User: The target is 8-oxo-dGTP diphosphatase from Albimonas: MTRHPGPLGPAQGDPDEAFALAAPWERPGEEAAAAVYAVDEAGRILMQLRDDLPGLAGAGRWSPFGGGVEPGETLREAAVREFLEETGLHLAPRGLVPWARAISGRASRMRLYTYLARLPAPAEAIRLGEGAGFALWTPRQMRAIPLTQALAEASLALAGRIEAGTLPPLD

The starting binder is a nanobody: EVQLQASGGGLVQAGGSLRLSCAASRSISDFIFMGWYRQAPGKQRELVASIMNSGRTYYPDSVKGRFAISRDNAENTVYLQMNSLKPEDTAVYYCNTLLKGRGEFWGQGTQVTVSS

Predicted starting complex, target first:
Amino acid sequence: MTRHPGPLGPAQGDPDEAFALAAPWERPGEEAAAAVYAVDEAGRILMQLRDDLPGLAGAGRWSPFGGGVEPGETLREAAVREFLEETGLHLAPRGLVPWARAISGRASRMRLYTYLARLPAPAEAIRLGEGAGFALWTPRQMRAIPLTQALAEASLALAGRIEAGTLPPLD
Amino acid sequence: EVQLQASGGGLVQAGGSLRLSCAASRSISDFIFMGWYRQAPGKQRELVASIMNSGRTYYPDSVKGRFAISRDNAENTVYLQMNSLKPEDTAVYYCNTLLKGRGEFWGQGTQVTVSS
Repeated sequence: MTRHPGPLGPAQGDPDEAFALAAPWERPGEEAAAAVYAVDEAGRILMQLRDDLPGLAGAGRWSPFGGGVEPGETLREAAVREFLEETGLHLAPRGLVPWARAISGRASRMRLYTYLARLPAPAEAIRLGEGAGFALWTPRQMRAIPLTQALAEASLALAGRIEAGTLPPLD
Repeated sequence: EVQLQASGGGLVQAGGSLRLSCAASRSISDFIFMGWYRQAPGKQRELVASIMNSGRTYYPDSVKGRFAISRDNAENTVYLQMNSLKPEDTAVYYCNTLLKGRGEFWGQGTQVTVSS
């Protein structure tokens, strides 16, 4: 049985404990996803609007860019790959800062891991791969938009940290 | 333990072409991406081309339509074809790769100089 993403050494990977709990960690499933909150110099957070298709989990709600971890990938590698696929923008794996973890509300109970990163280019450089759209939201705006349920606490906590000026260094 | 060797740089006149090569010392069939970056004096290093394992490619607007990245998995090599070169393309060019479970590796730079 393939366990979590590949070996997580101190230089390349992050253990679960590096990610703050956004919700009770009960009966996590075997699959994992990695996502990135990219923050620009003005403190705005890049978010994706999920496709508004009937029956899809999270449809019509905002989430960070991310996706499922593939066999042989570390969490950081999956986060970089998914961000590149979905935005056309490159992130340095070592520049990702562990943020929060949560369990998906789906039956699979997928483990969701989020990183922080500096947005590496202006929003005009984004080439959206999927989803209904994207936006850069201020922390205040983050409280007014519909967030995906599994990551709502992680997203709002990030907004609060940015407002307080206590975000860890990015870059 | 992967070593990347970039080559093919040189002096070329504006409007000319060059092809850079990035050869890997071991198989790279499991790469997540391979990319080319450049750095001119006094400037930050910037991406100029990348290719994912799926074959999907990415280019910034400054080189789009002029540069083309391609790969040869049998030779463990990635190429950057640079056409319609401009003096602004003068820089040291670096290749890199992100390999599943092994992290990121960078090659040594190769100088490209475009004269007017």

What is the site like?

Expert: It combines helical target residues, including Glu77, Val80, Arg81, Leu84, Glu85 and Pro93, with loop residues such as Pro71, Gly72, Glu73, Gly88 and His90. Numbering is sequential along each chain, with no antibody scheme. Structures and outcomes here are all computed, so each verdict rests on a prediction rather than a measurement.

User: What does I32D do in the first round?

Expert: Predicted affinity is much lower than for the start, which remains the running best. The binder's Ile32, in CDR1, lies against target Glu77 and Arg81, while the variant cannot be placed reliably. Aspartate probably costs nonpolar contact and brings a negative charge too near Glu77.

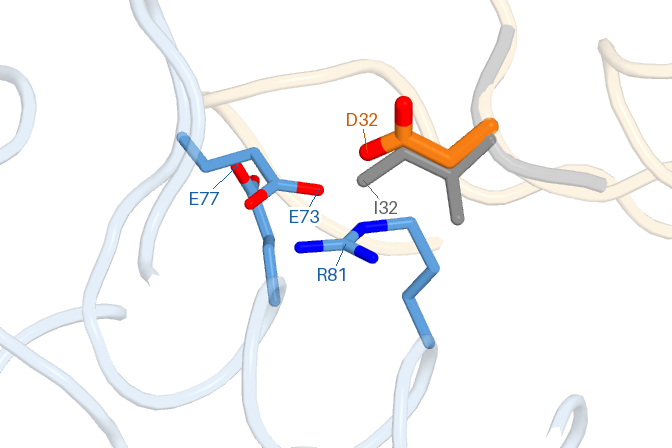
I32D on the earlier pose, with the old side chain gray, the new one orange, and target Glu73, Glu77 and Arg81 blue. Throughout, dashed lines are the polar contacts of just the one model drawn; some don't hold up in repeat predictions, and the text doesn't count them.

User: How about M52I in CDR2?

Expert: This change lowers predicted affinity. The binder's Met52 touches target Leu84 and Glu85, whereas isoleucine reaches only Leu84. A shorter chain that branches near the backbone seems less able to span both.

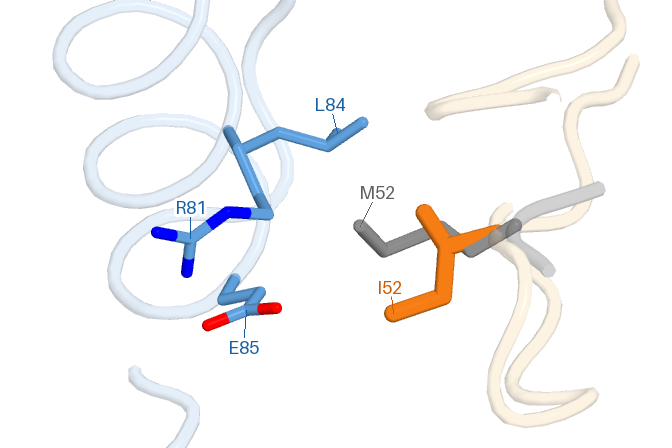
M52I with target Arg81, Leu84 and Glu85.

User: What happens with M52F?

Expert: Predicted affinity drops far below the running best. Methionine's contacts with target Leu84 and Glu85 give way to an uncertain binding arrangement. In this design, a rigid ring may be harder to accommodate than a flexible chain.

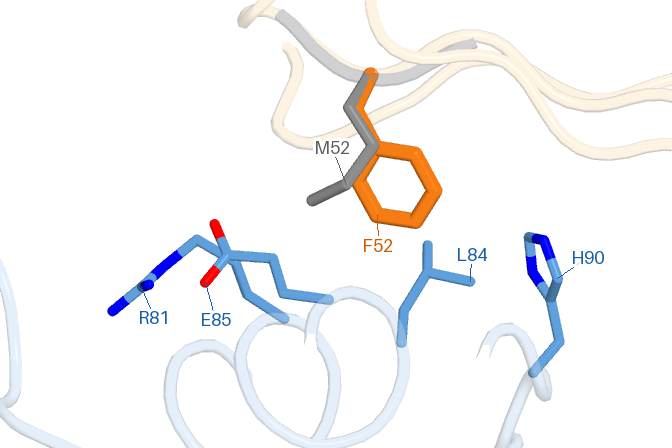
M52F on the earlier pose, with target Arg81, Leu84, Glu85 and His90.

User: And K100F in CDR3?

Expert: It gives much lower predicted affinity. The binder's Lys100 forms a salt bridge with target Glu70 and rests against Gly72 and Glu73. No dependable complex emerges with phenylalanine, plausibly because an uncharged ring is a poor partner for this acidic loop.

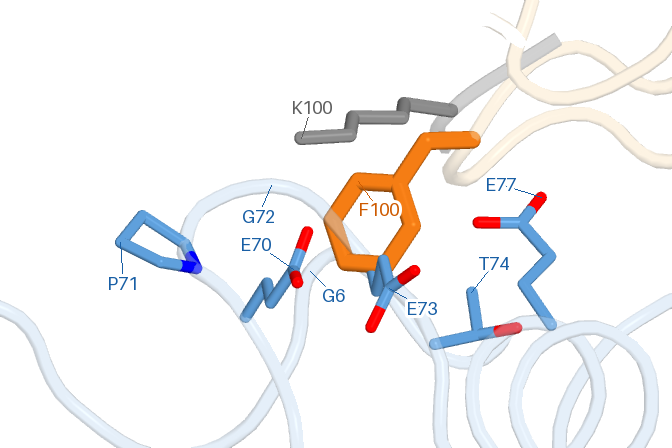
K100F on the earlier pose, with target Glu70, Pro71, Gly72 and Glu73.

User: How does L98H fare?

Expert: Affinity is predicted to be far lower. Leu98, in the binder's CDR3, contacts target Glu77, Val80 and Pro93, and the histidine variant has no trustworthy placement. Valine and proline offer a nonpolar surface that likely suits leucine better than a polar ring.

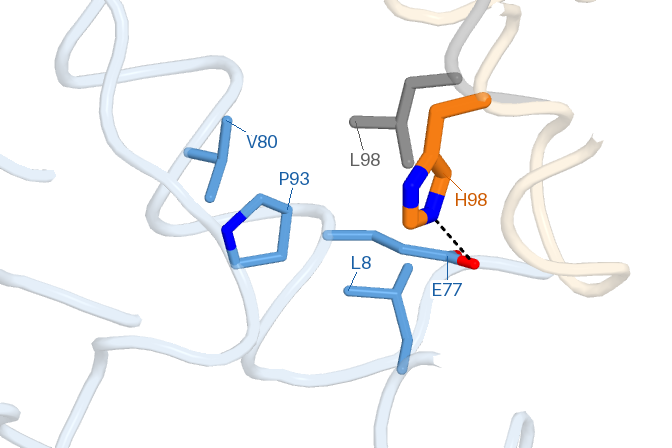
L98H with target Leu8, Glu77, Val80 and Pro93.

User: What about K100R?

Expert: Predicted affinity is about the same, so the binder keeps Lys100. Arginine preserves the salt bridge to target Glu70 and adds one to Glu73, but also approaches the target's positive Arg81. The added attraction and repulsion may cancel.

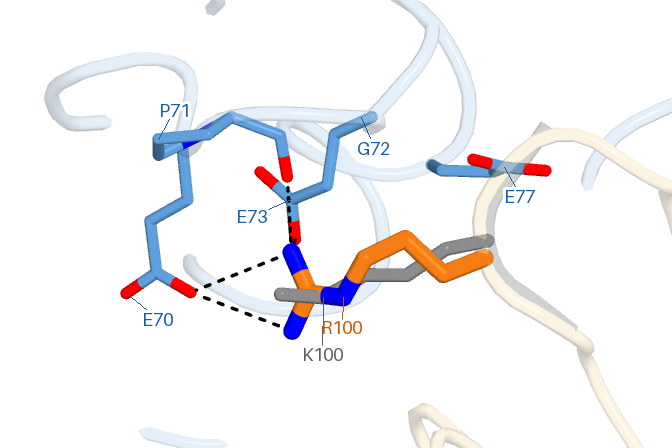
K100R with target Glu70, Pro71, Gly72, Glu73 and Glu77.

User: What comes of G101D?

Expert: The result is much lower predicted affinity. The backbone of Gly101, in the binder's CDR3, hydrogen-bonds to target Glu77 and to the backbone of Gly72. How the variant would sit is unclear, but aspartate could crowd this close approach and repel the nearby glutamates.

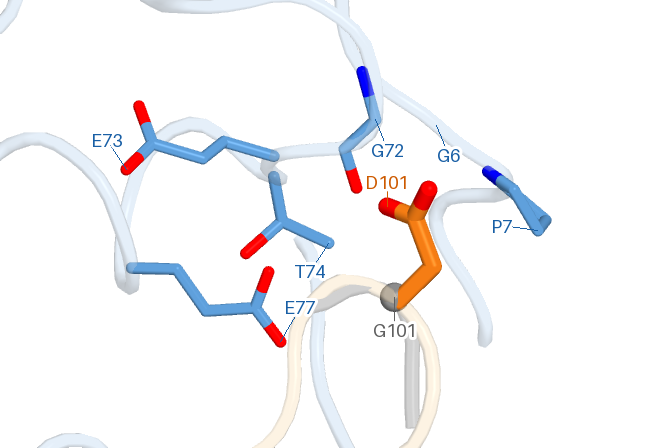
G101D on the earlier pose, with target Gly72, Glu73, Thr74 and Glu77.

User: And its neighbor, with R102V?

Expert: Predicted affinity is lower. The binder's Arg102 makes a backbone hydrogen bond to target Gln12, while valine only grazes Gln12 and Glu77. Binder Gly101 also loses its bond to target Gly72. New contacts, from binder Phe33 to target Val80 and binder Glu104 to target Pro93, apparently do not compensate. Branched valine may alter the shape of the loop.

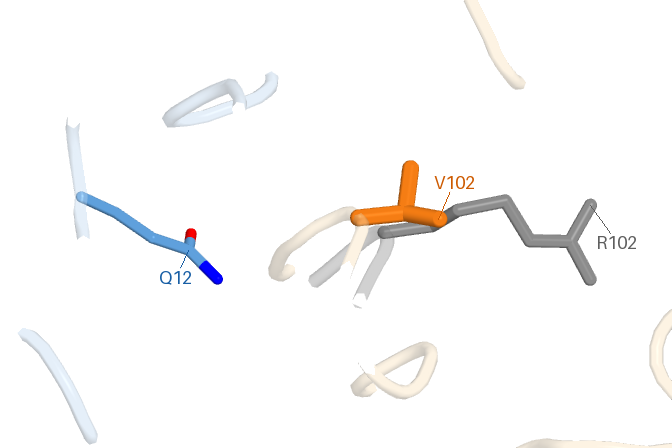
R102V with target Gln12.

User: What does F33R do in CDR1?

Expert: It sharply lowers predicted affinity. The binder's Phe33 lies against target Leu84 and His90, and with arginine the complex becomes uncertain. A flexible, charged chain probably cannot replace the ring's broad nonpolar face.

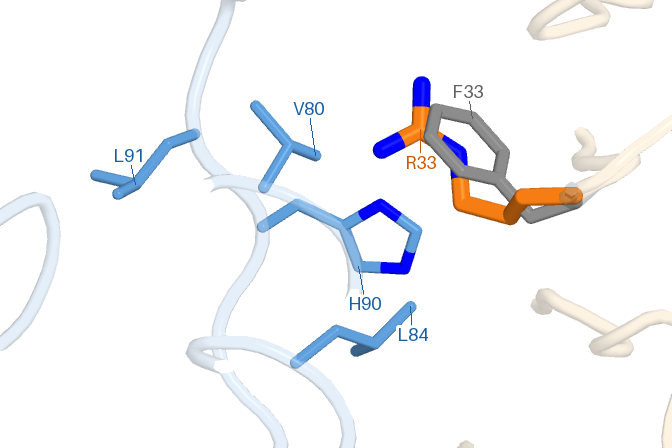
F33R on the earlier pose, with target Val80, Leu84, His90 and Leu91.

User: What about F33Y?

Expert: Predicted affinity is higher, and this becomes the running best. The binder's Tyr33 keeps the contacts with target Leu84 and His90 and adds Val80, while binder Glu104 gains contact with target Pro93. No hydrogen bond appears for the new hydroxyl, so fuller packing is the likelier explanation.

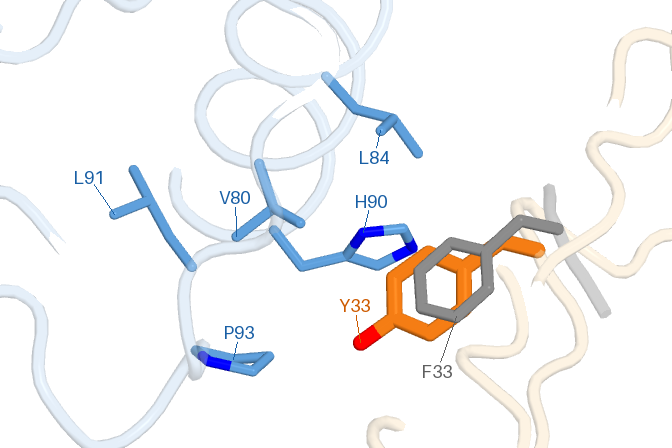
F33Y with target Val80, Leu84, His90, Leu91 and Pro93.

User: With Tyr33 carried forward, how does N53R fare?

Expert: It leaves predicted affinity essentially unchanged and is not kept. Neither asparagine nor arginine at this CDR2 position makes lasting contact with the target. Elsewhere, binder Lys100 gains a hydrogen bond to the backbone of target Pro71, without evident benefit.

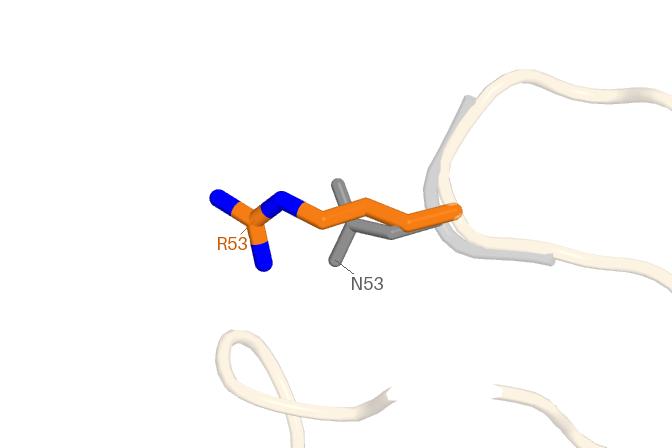
N53R, with no target residue near enough to draw.

User: What happens with Y58I in CDR2?

Expert: Predicted affinity rises, so Ile58 joins Tyr33 in the running best. Isoleucine retains tyrosine's contacts with target Leu84 and Gly88 but gives up its hydrogen bond to the Leu84 backbone. Binder Arg56 gains a hydrogen bond to the backbone of target Arg127, and binder Glu104 leaves target Pro93. These exchanges do not clearly explain the gain.

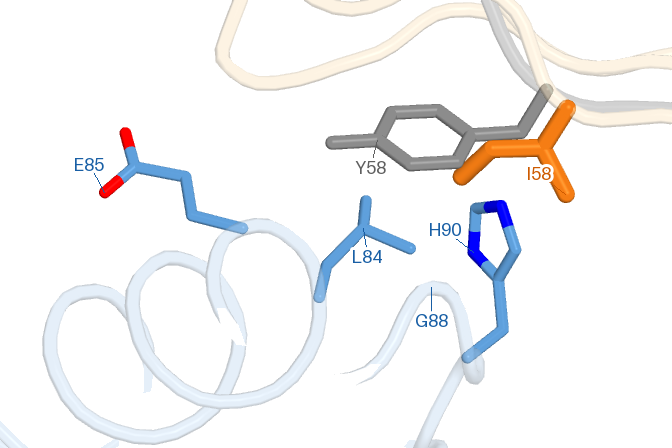
Y58I with target Leu84, Glu85, Gly88 and His90.

User: And G103W in CDR3?

Expert: This round gives far lower predicted affinity. The binder's Gly103 hydrogen-bonds through its backbone to target Glu77, and the variant finds no convincing fit. Tryptophan may be too bulky here, or may prevent a backbone shape that glycine allows.

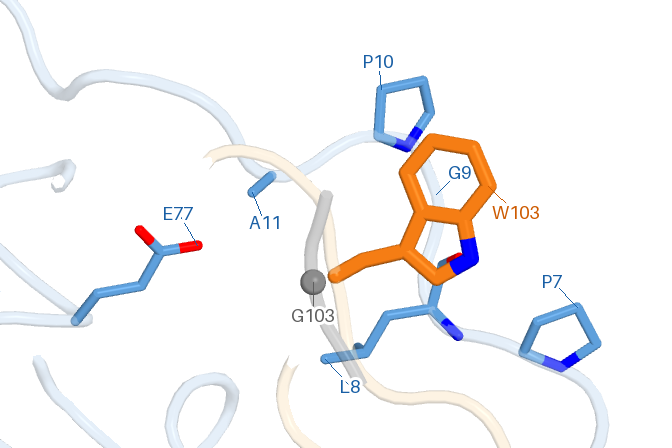
G103W with target Pro7, Leu8, Gly9, Pro10, Ala11 and Glu77.

User: How about I32A?

Expert: Predicted affinity falls steeply. The binder's Ala32 still touches target Arg81 but no longer reaches Glu77, and the nanobody shifts. Target His90 loses binder Tyr33 and Ser50 as partners and meets Tyr37 and Glu104 instead. Together with the aspartate result, this suggests that position 32 needs nonpolar bulk.

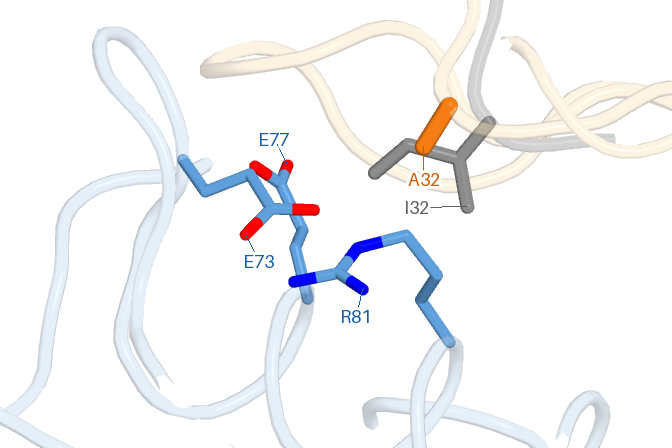
I32A with target Glu73, Glu77 and Arg81.

User: What does M52F do on the current running best?

Expert: Here predicted affinity is higher, and the change is carried forward. The binder's Phe52 touches target Arg81 as well as methionine's partners, Leu84 and Glu85. The nanobody shifts, bringing its Ile32 against target Glu73 and its Tyr33 against Arg81. Target His90 trades binder Tyr33 and Ser50 for framework Tyr37.

The same change greatly lowers predicted affinity in the starting design, which lacks F33Y and Y58I. Those changes may let the ring settle in, though no variant separates their contributions.

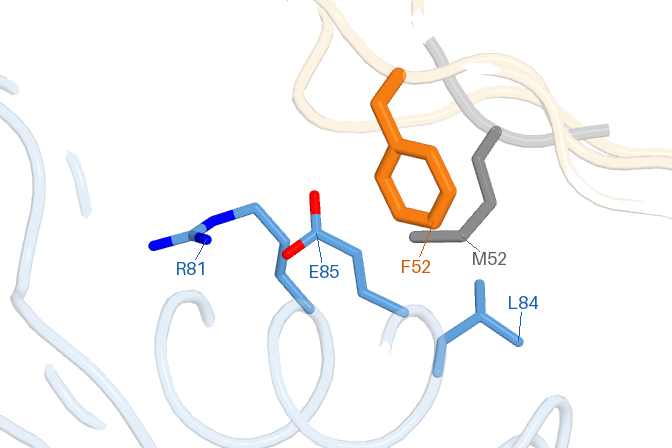
M52F with target Arg81, Leu84 and Glu85.

User: What comes of R56K in CDR2?

Expert: Predicted affinity stays about level, so the binder keeps Arg56. In the running best, this arginine only brushes target Glu85. Lysine makes fuller contact there, but no salt bridge appears, which may be why it matters little.

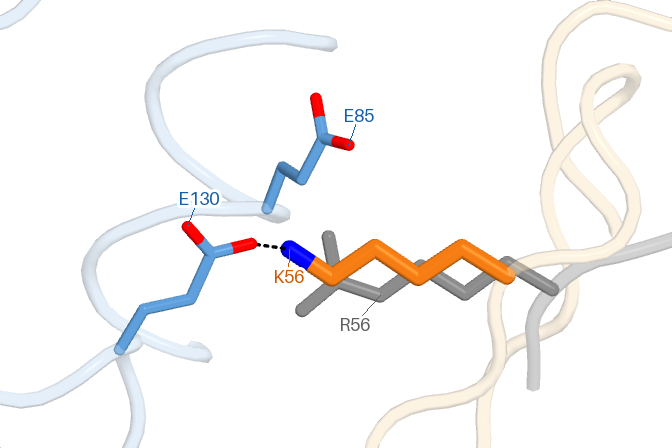
R56K with target Glu85 and Glu130.

User: And F52Y?

Expert: Predicted affinity is much lower. The binder's Tyr52 keeps target Leu84, loses Arg81 and Glu85, and hydrogen-bonds to His90. The nanobody moves, taking its Tyr33 off target Arg81 and Leu84 and onto His90 and Pro93. The hydroxyl's need for a polar partner may favor an arrangement that covers the helix less well.

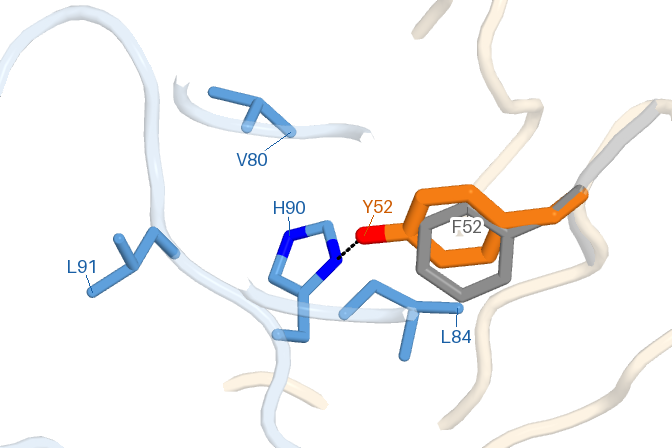
F52Y, with the old binder laid onto the new pose, beside target Val80, Leu84, His90 and Leu91.

User: How does N96K fare?

Expert: It brings a large drop in predicted affinity. Asn96, in the binder's CDR3, has only a glancing contact with target His90, and the lysine variant cannot be positioned with confidence. So light a contact does not explain the loss, though a longer, charged chain might not fit there.

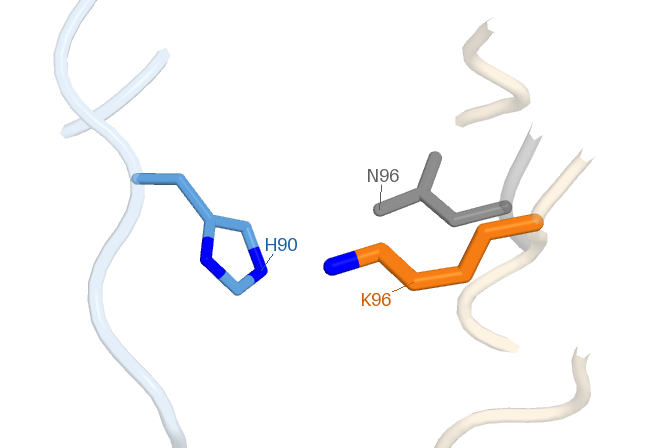
N96K with target His90.

User: Which design is best overall?

Expert: The one carrying F33Y, Y58I and M52F, which has a confidently modelled interface and much higher predicted affinity than the start: EVQLQASGGGLVQAGGSLRLSCAASRSISDFIYMGWYRQAPGKQRELVASIFNSGRTIYPDSVKGRFAISRDNAENTVYLQMNSLKPEDTAVYYCNTLLKGRGEFWGQGTQVTVSS

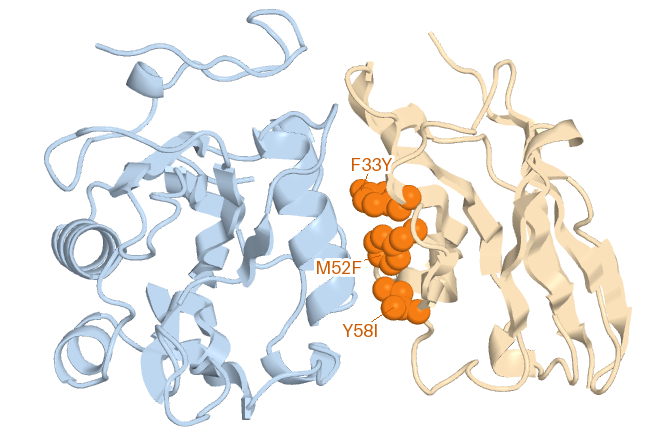
The whole final complex, with the target pale blue, the binder pale orange and the side chains that differ from the start as orange spheres.

User: What does this target want from a binder?

Expert: The predictions favor nonpolar and aromatic side chains over the target helix from Glu77 to Glu85, where even the charged residues offer carbon chains to lean on. The binder's Ile32 and Leu98 meet target Glu77, its Tyr33 and Phe52 cover Arg81 and Leu84, and its Ile58 also touches Leu84. Binder Tyr37, Glu104 and Trp106 surround target His90, though no change tests them directly.

In the binder's CDR3, the predictions favor lysine or arginine at 100 beside the target's acidic loop, glycine at 101 and 103, and arginine over valine at 102. They disfavor a small or acidic residue at binder position 32, arginine at 33, isoleucine or tyrosine at 52, lysine at 96, histidine at 98 and phenylalanine at 100. The changes at 53 and 56 make little difference. Phenylalanine at 52 is favored only in the design that already has Tyr33 and Ile58, so those residues are best kept together.